The target is antibiotic biosynthesis monooxygenase from Rhodospirillales, possibly a single domain of it.

Target sequence: MHPLWISAGIEVTDPAKLKSARIELDQLRHHTISEKGCLQFEIFQDNDTPGRFTLWECWTDQSALDAHFAAAHTQAYLAQDLTQVVYIEKLGKLKINEEAAL

Starting nanobody, numbered sequentially rather than by an antibody scheme: QLQLVETGGGLVKPGGSLRLSCVVSGFTYYPYYMAWVRQAPGKELEWVSSINIFSGKTYYEDSVKGRFTISTDNAKNTLYLQMSSLKPEDTAVYYCARTMGRRSPDSYWGQGTQVTVSS

Computed backbone of the complex, before any changes:
């Protein structure tokens, strides 16, 4: 009932690896959308800054997000050091009429 | 609860060496990087070095390249900074940090350890 929403900004660590980063990010997305507890996982490239990407994510709970970081495919991606995190925000939907809870 | 405890600071003459240690407890594998940062009196925090905990790849601020070495001992949950060829400009409080590239509060620092390089 209270999914965990994530907005994360990442950037390439080396401009020369941008093509590889795009390919490997798509593979990360492909494997991530199959994870139990992954409700949404999308990767957007910044139109003005090609080395910058935004991840828009939704997980059933913190446990699902923890499992994502423990997953072999995730750790293999992170070990390549193709991108680094600029920010991560853990979010809940804005509640105005009390239809959604944190 | 994440806890970071830095040790190993002290007074050393220019050209000397020190090894800083940071014992980490209470966190998962979330942080991809561990880092050392420093703050000289009246100055802003400055990044010194980072290490990717999955790959072991290291990064250094230009002013410390070739003089400082960051490393980890995952079995002991410990981050190290080996400092050599120390200069007076390296005088600062050194902090161990969890880094995610965040602009706000899930960056966490320890209490710091004082390094003083003086004749």
């Amino acid at each position: 009932m209270h999914p965990l929403w994530i907005s994360a900004g990442i950037e390439v660590t080396d401009p020369a690896k941008l093509k590889s980063a795009r390919i490997e990010l798509d593979q990360l997305r492909h494997h991530t959308i199959s994870e139990k507890g992954c409700l949404q996982f999308e990767i957007f490239q910044d139109n003005d800054t090609p080395g910058r990407f935004t991840l828009w994510e939704c997980w059933t709970d913190q446990s699902a997000l923890d499992a994502h970081f423990a997953a072999a495919h995730t750790q293999a991606y992170l070990a390549q050091d193709l991108t680094q995190v600029v920010y991560i925000e853990k979010l809940g939907k804005l509640k105005i009429n009390e239809e959604a809870a944190l | 609860q994440l806890q970071l405890v830095e040790t190993g600071g002290g007074l050393v003459k220019p050209g000397g060496s020190l090894r800083l240690s940071c014992v980490v407890s209470g966190f998962t594998y979330y942080p991809y990087y561990m880092a050392w940062v420093r703050q000289a009196p009246g100055k802003e925090l400055e990044w010194v070095s980072s290490i990717n905990i999955f790959s072991g790849k290291t990064y250094y601020e230009d002013s410390v390249k070739g003089r400082f070495t960051i490393s980890t001992d995952n079995a002991k949950n410990t981050l190290y900074l080996q400092m050599s060829s120390l200069k007076p400009e390296d005088t600062a409080v050194y902090y161990c940090a969890r880094t995610m590239g965040r602009r706000s509060p899930d960056s966490y620092w320890g209490q710091g350890t004082q390094v003083t390089v003086s004749s």

Nothing here has been measured; every structure and every effect on binding is a prediction.

The first mutant, Y32V/Y33W, changes neighbouring residues in the binder's CDR1 loop. Tyr32 rests against target Leu78, while Tyr33 hydrogen-bonds to target Asp81 and touches Gln84. The predicted annotation for the pair is affinity-reducing. The mutant cannot be placed reliably on the target, so its contacts are unknown. Tryptophan lacks tyrosine's hydroxyl and valine has a shorter reach, but neither substitution can be blamed alone.

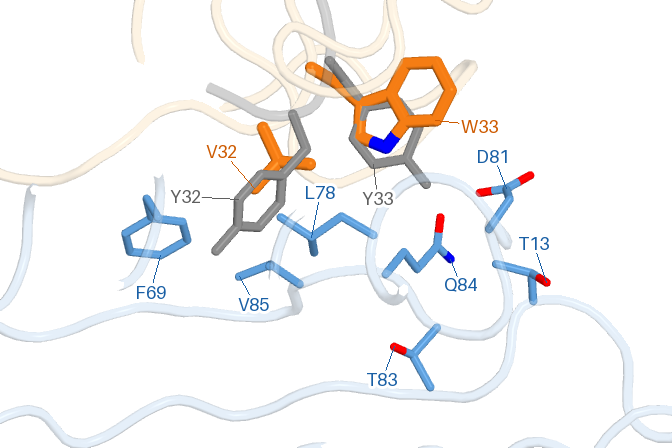
Y32V/Y33W is shown with old side chains in gray, new ones in orange, and target residues, including Leu78, Asp81 and Gln84, in blue. In every panel, a dashed line is a polar contact in that particular model; the description keeps to bonds found in a majority of the models.

N52R replaces Asn52 in CDR2, which hydrogen-bonds to target Asp81 and the backbone of Leu78. According to the prediction, this mutant binds worse than the running best, still the starting nanobody. No dependable binding geometry emerges. Arginine might seem a natural partner for an aspartate, but it may be too long for this spot.

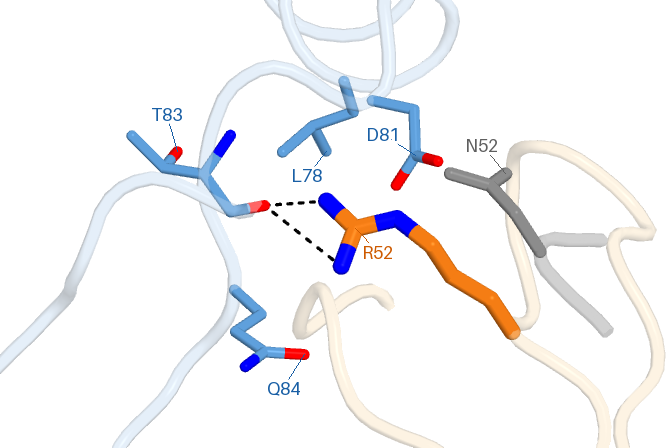
N52R is shown beside target Leu78, Asp81, Thr83 and Gln84.

F54E/G101L alters Phe54 in CDR2, which lies against target Gln75, Leu78 and Ala79, and Gly101 in CDR3, which grazes target Val85. The pair is worth a look because it is predicted to impair binding. The modelled complex is too uncertain to interpret. A charge against a largely nonpolar patch could be costly, as could added bulk at position 101.

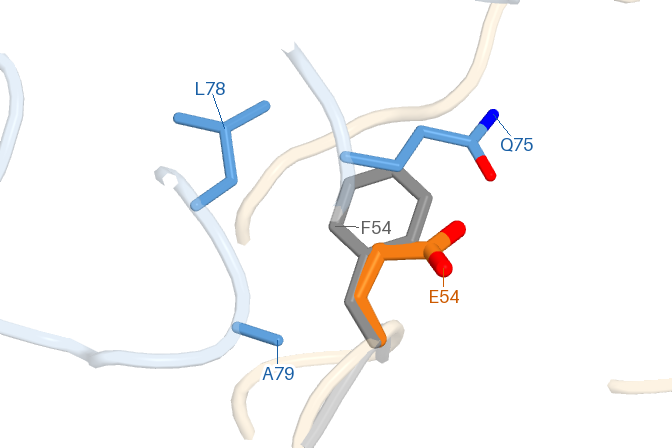
F54E is shown with target Gln75, Leu78 and Ala79, the mutant laid onto the earlier design's pose.

Y32I exchanges the CDR1 tyrosine resting on target Leu78 for a branched aliphatic residue. For this binder, the substitution is expected to hinder binding. Again the placement is uncertain, though the result suggests that hydrophobicity alone does not satisfy position 32.

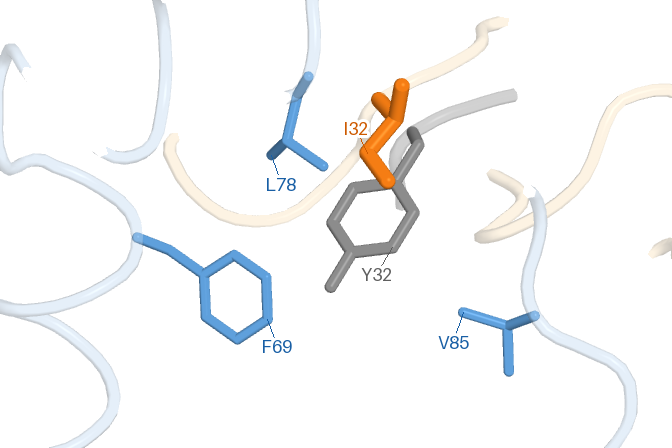
Y32I is shown near target Phe69, Leu78 and Val85.

N52G removes the side chain that links CDR2 to target Leu78 and Asp81. Its computed annotation is roughly affinity-neutral, and the starting nanobody remains the running best. Gly52 makes no lasting contact, and binder Phe54 loses target Ala79. However, binder Pro31 now meets target Val85, and binder Ser55 meets target Asp81, which may offset the missing hydrogen bonds.

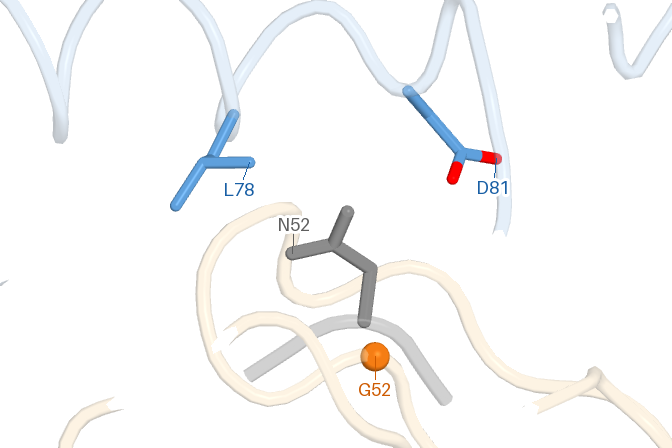
N52G is shown with target Leu78 and Asp81.

G101L, now on its own, adds a side chain where CDR3 brushes target Val85. The prediction has this mutant binding worse than the running best. It yields no trustworthy structure, but it shows that leucine here is unfavourable by itself, perhaps for lack of room. The F54E/G101L result therefore cannot be pinned on the glutamate.

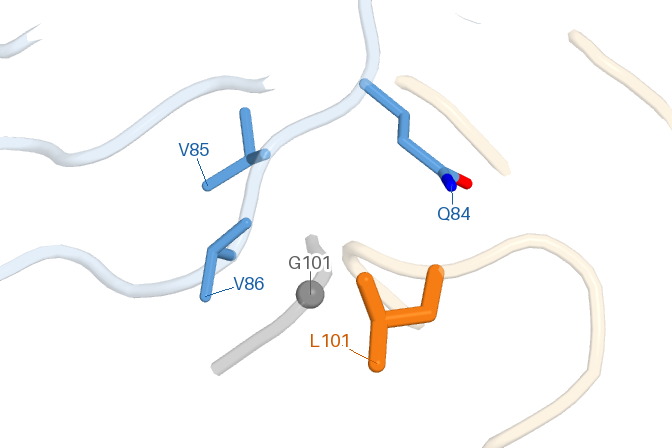
G101L is shown alongside target Gln84, Val85 and Val86.

Y32H puts a smaller, more polar ring in place of the tyrosine touching target Leu78. It deserves a look because it improves modelled binding, and it becomes the running best. His32 keeps the same contact, so the contacts alone do not explain the gain. Set against isoleucine and, less cleanly, valine, it suggests that a compact, flat ring fits better than a branched chain.

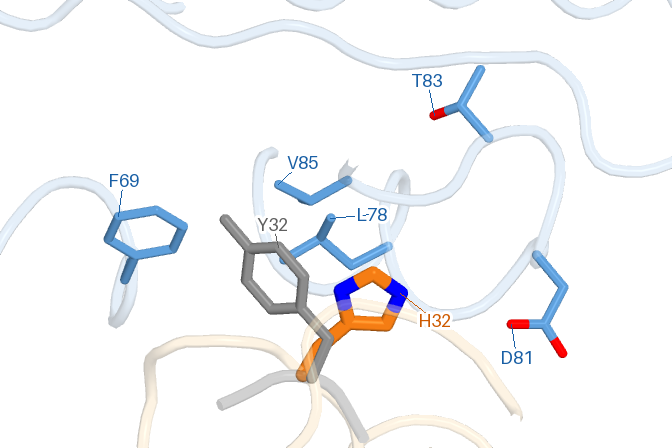
Y32H is shown with target Leu78 and nearby Phe69, Asp81, Thr83 and Val85.

F54Y adds a hydroxyl to the CDR2 ring that covers Gln75, Leu78 and Ala79 on a target helix. In this binder, it is predicted to help binding, and it is carried forward with Y32H. Tyr54 covers the same residues, and binder His32 gains a hydrogen bond to the backbone of target Leu78. The benefit may come from that bond, or from a more polar ring tip that preserves the packing.

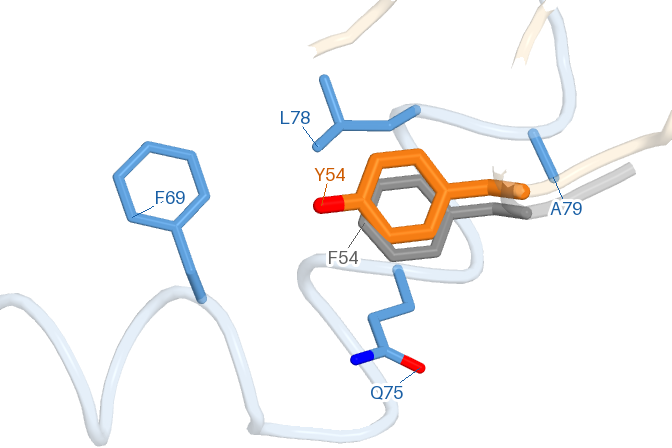
F54Y is shown against target Phe69, Gln75, Leu78 and Ala79.

N52Y introduces a large ring where binder Asn52 hydrogen-bonds to target Leu78 and Asp81. The predicted annotation is strongly affinity-reducing. No reliable arrangement of the complex is found. Together with the arginine and glycine results, this suggests that position 52 has little room for bulk.

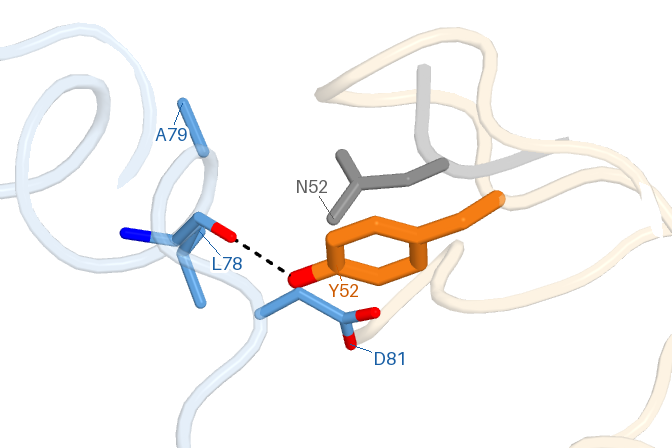
N52Y is shown beside target Leu78, Ala79 and Asp81.

M100L/S107G changes two CDR3 residues. In the running best, Met100 lies against target Val85 and forms a backbone-to-backbone hydrogen bond with it, whereas Ser107 has no persistent target partner. According to the prediction, the mutant binds better, and both substitutions are kept. Leu100 still touches Val85, though the hydrogen bond is not seen in this model, and Gly107 stays out of contact. Leucine may fit the target strand better, or glycine may ease the loop's conformation; their effects cannot be separated.

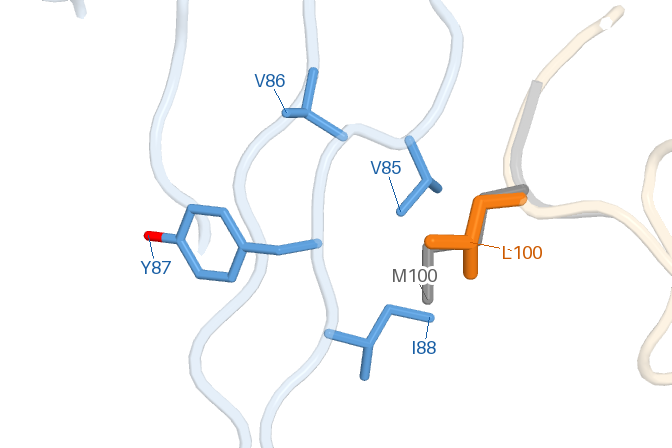
M100L is shown with target Val85, Val86, Tyr87 and Ile88.

Y59Q replaces a CDR2 tyrosine that hydrogen-bonds to target Asp81. It merits attention because it impairs computed binding, so Tyr59 stays. Gln59 finds no stable partner, and binder Asn52 also loses its bond to Asp81. Glutamine can donate hydrogen bonds, but it is probably too short and flexible to stand in for a hydroxyl held out on a rigid ring.

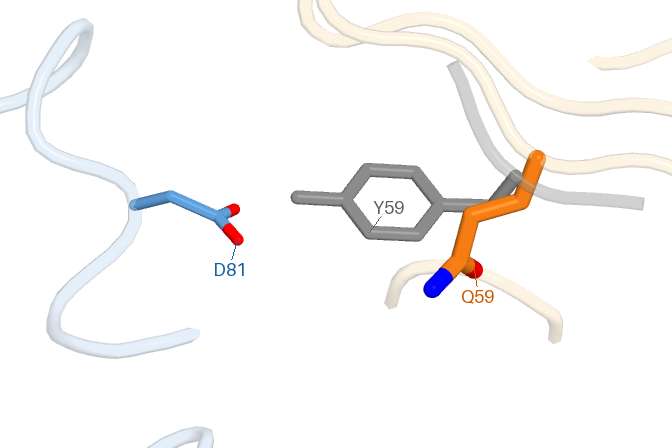
Y59Q is shown with target Asp81.

N52S shortens the polar side chain that bonds to target Asp81 and the Leu78 backbone. For this binder, it is expected to hinder binding severely. Ser52 only skims Asp81, and binder Tyr33 no longer lies against that residue. Lost hydrogen bonds cannot be the whole reason, since glycine is tolerated, albeit in the starting nanobody. The compensating contacts seen with glycine do not appear here, which may account for some of the difference.

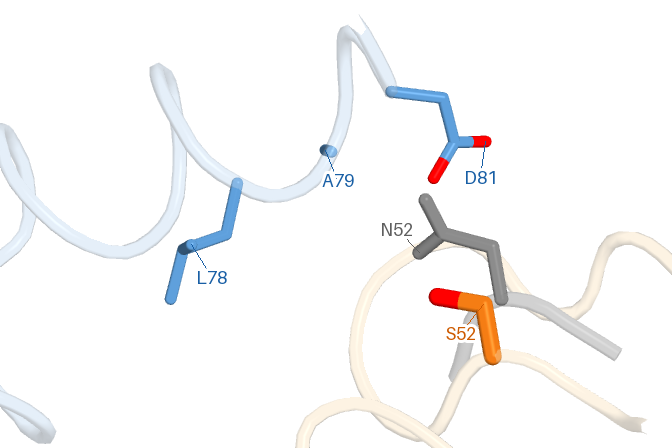
N52S is shown near target Leu78, Ala79 and Asp81.

Y30G strips the side chain from Tyr30 in CDR1, which in the running best leans on target Phe69. The computed annotation is strongly affinity-enhancing, and the mutant becomes the running best. Gly30 makes only glancing contact with target Phe69 and Leu78, but its neighbours engage: Tyr29 reaches target Gln75, and Pro31 settles on target Phe69 and Val85. Binder His32 meanwhile gives up both its packing and its hydrogen bond with target Leu78. Glycine's small size and backbone freedom probably let the loop reseat in a way that outweighs those losses.

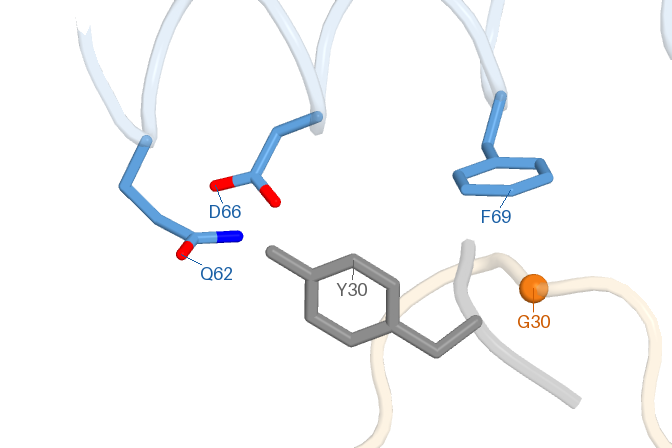
Y30G is shown with target Gln62, Asp66 and Phe69.

Y33H shrinks the CDR1 ring that both touches and hydrogen-bonds to target Asp81. The mutant is predicted to bind worse than the running best. His33 scarcely reaches Asp81, and CDR3 loses the hydrogen bonds from Leu100 to the target's Val85 backbone and from Arg102 to its Thr13 backbone. Tyrosine's length seems to matter here, both for reaching the carboxylate and for supporting the adjacent loop.

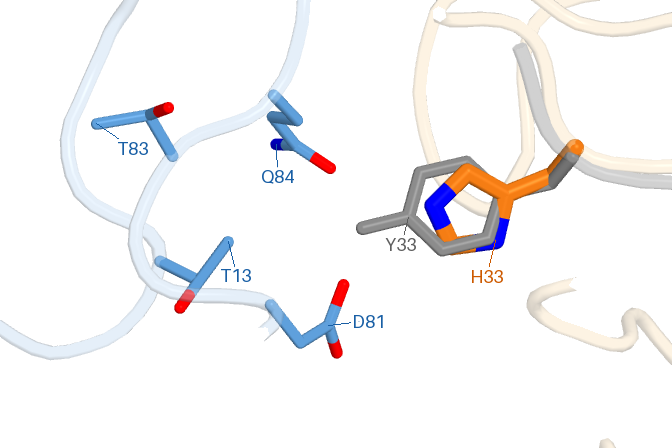
Y33H is shown among target Thr13, Asp81, Thr83 and Gln84.

P31A replaces the CDR1 proline nestled among target Phe69, Val85 and Ile88. It is worth examining because it greatly impairs predicted binding. Ala31 has no sustained contact, and binder Tyr29 loses target Gln75, although binder His32 regains target Leu78. Proline probably both fills this hydrophobic patch and holds the loop in shape, and a methyl group does neither as well.

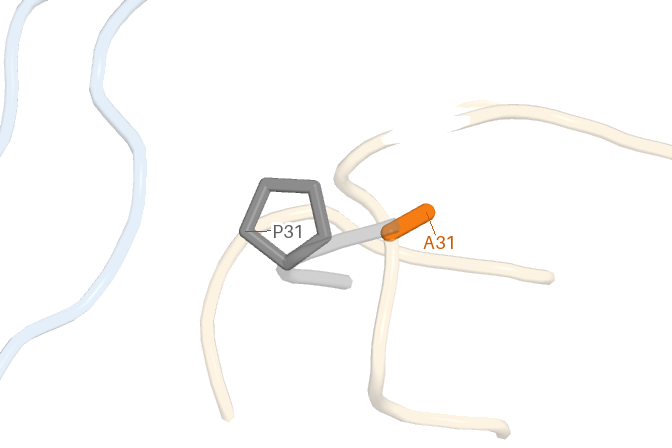
P31A is shown with the old binder laid onto the new pose and no target residue near enough to draw.

P31D/G101R places charges at that same proline and at Gly101, which lightly touches target Gln84 and Val85. In this binder, the pair sharply hinders modelled binding. Asp31 is disengaged, while Arg101 forms a salt bridge with target Glu11 and lies against Gln84. The nanobody shifts: its His32 regains target Leu78, but Tyr29 leaves target Ala70 and Gln75, and Leu100 loses its backbone bond to target Val85. Aspartate is a poor match for a hydrophobic patch, yet either substitution could be responsible.

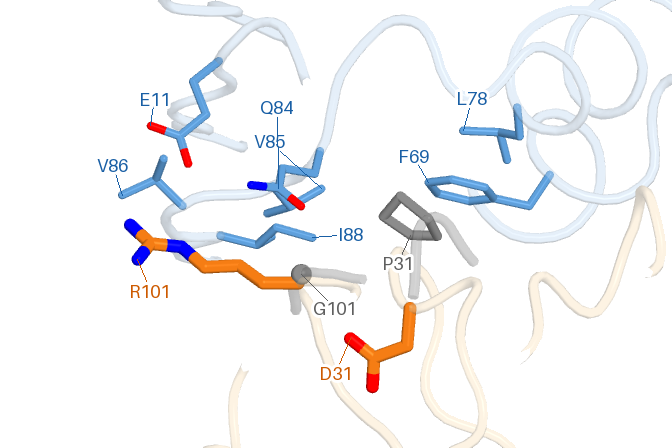
P31D/G101R is shown with target residues including Glu11, Phe69, Gln84, Val85 and Ile88.

G101R changes only the glycine beside target Gln84 and Val85. Its predicted annotation is strongly affinity-reducing. Arg101 again pairs with target Glu11 and touches Gln84, but CDR1 rearranges. Binder Tyr29 trades target Ala70 and Gln75 for Asp66, Pro31 loses target Phe69, and His32 picks up target Leu78 and a hydrogen bond to the Thr83 backbone. Given the leucine result, bulk at position 101 probably disturbs the binder's seating by more than a salt bridge can repay.

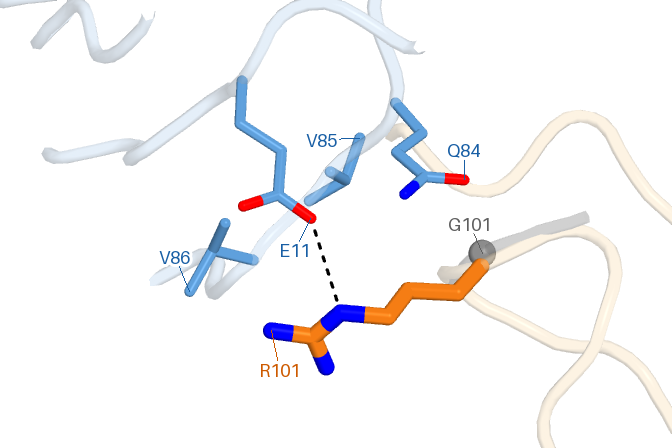
G101R is shown beside target Glu11, Gln84, Val85 and Val86.

The best design overall is Y30G/Y32H/F54Y/M100L/S107G. It is predicted to bind far better than the starting nanobody, and its interface is modelled with confidence.

Final sequence: QLQLVETGGGLVKPGGSLRLSCVVSGFTYGPHYMAWVRQAPGKELEWVSSINIYSGKTYYEDSVKGRFTISTDNAKNTLYLQMSSLKPEDTAVYYCARTLGRRSPDGYWGQGTQVTVSS

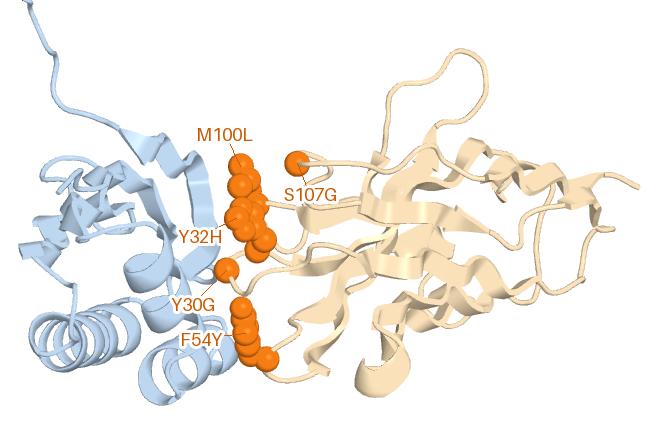
The whole final complex is shown with the target in pale blue, the binder in pale orange, and side chains that differ from the start as orange spheres.

Against this target, the predictions favour a binder that covers the nonpolar surfaces with rings. Binder Pro31 sits on target Phe69, Val85 and Ile88, Tyr29 on target Phe69, Ala70 and Gln75, and Tyr54 on target Gln75, Leu78 and Ala79. Glycine at binder position 30 appears to let its neighbours settle. Histidine is the preferred residue of those tried at 32, although its contact with target Leu78 does not persist.

The predictions also favour polar partners with enough reach for target Asp81, which receives hydrogen bonds from binder Tyr33 and Tyr59 and a salt bridge from Arg102. The target's backbone supplies further anchors: Leu78 for binder Asn52, Val85 for the backbone of binder Leu100, and Thr13 for binder Arg102.

The binder changes that the predictions disfavour are replacing Pro31, shortening the tyrosines at 33 or 59, a branched aliphatic residue at 32, serine or a large residue at 52, and bulk at 101, even when it offers a salt bridge.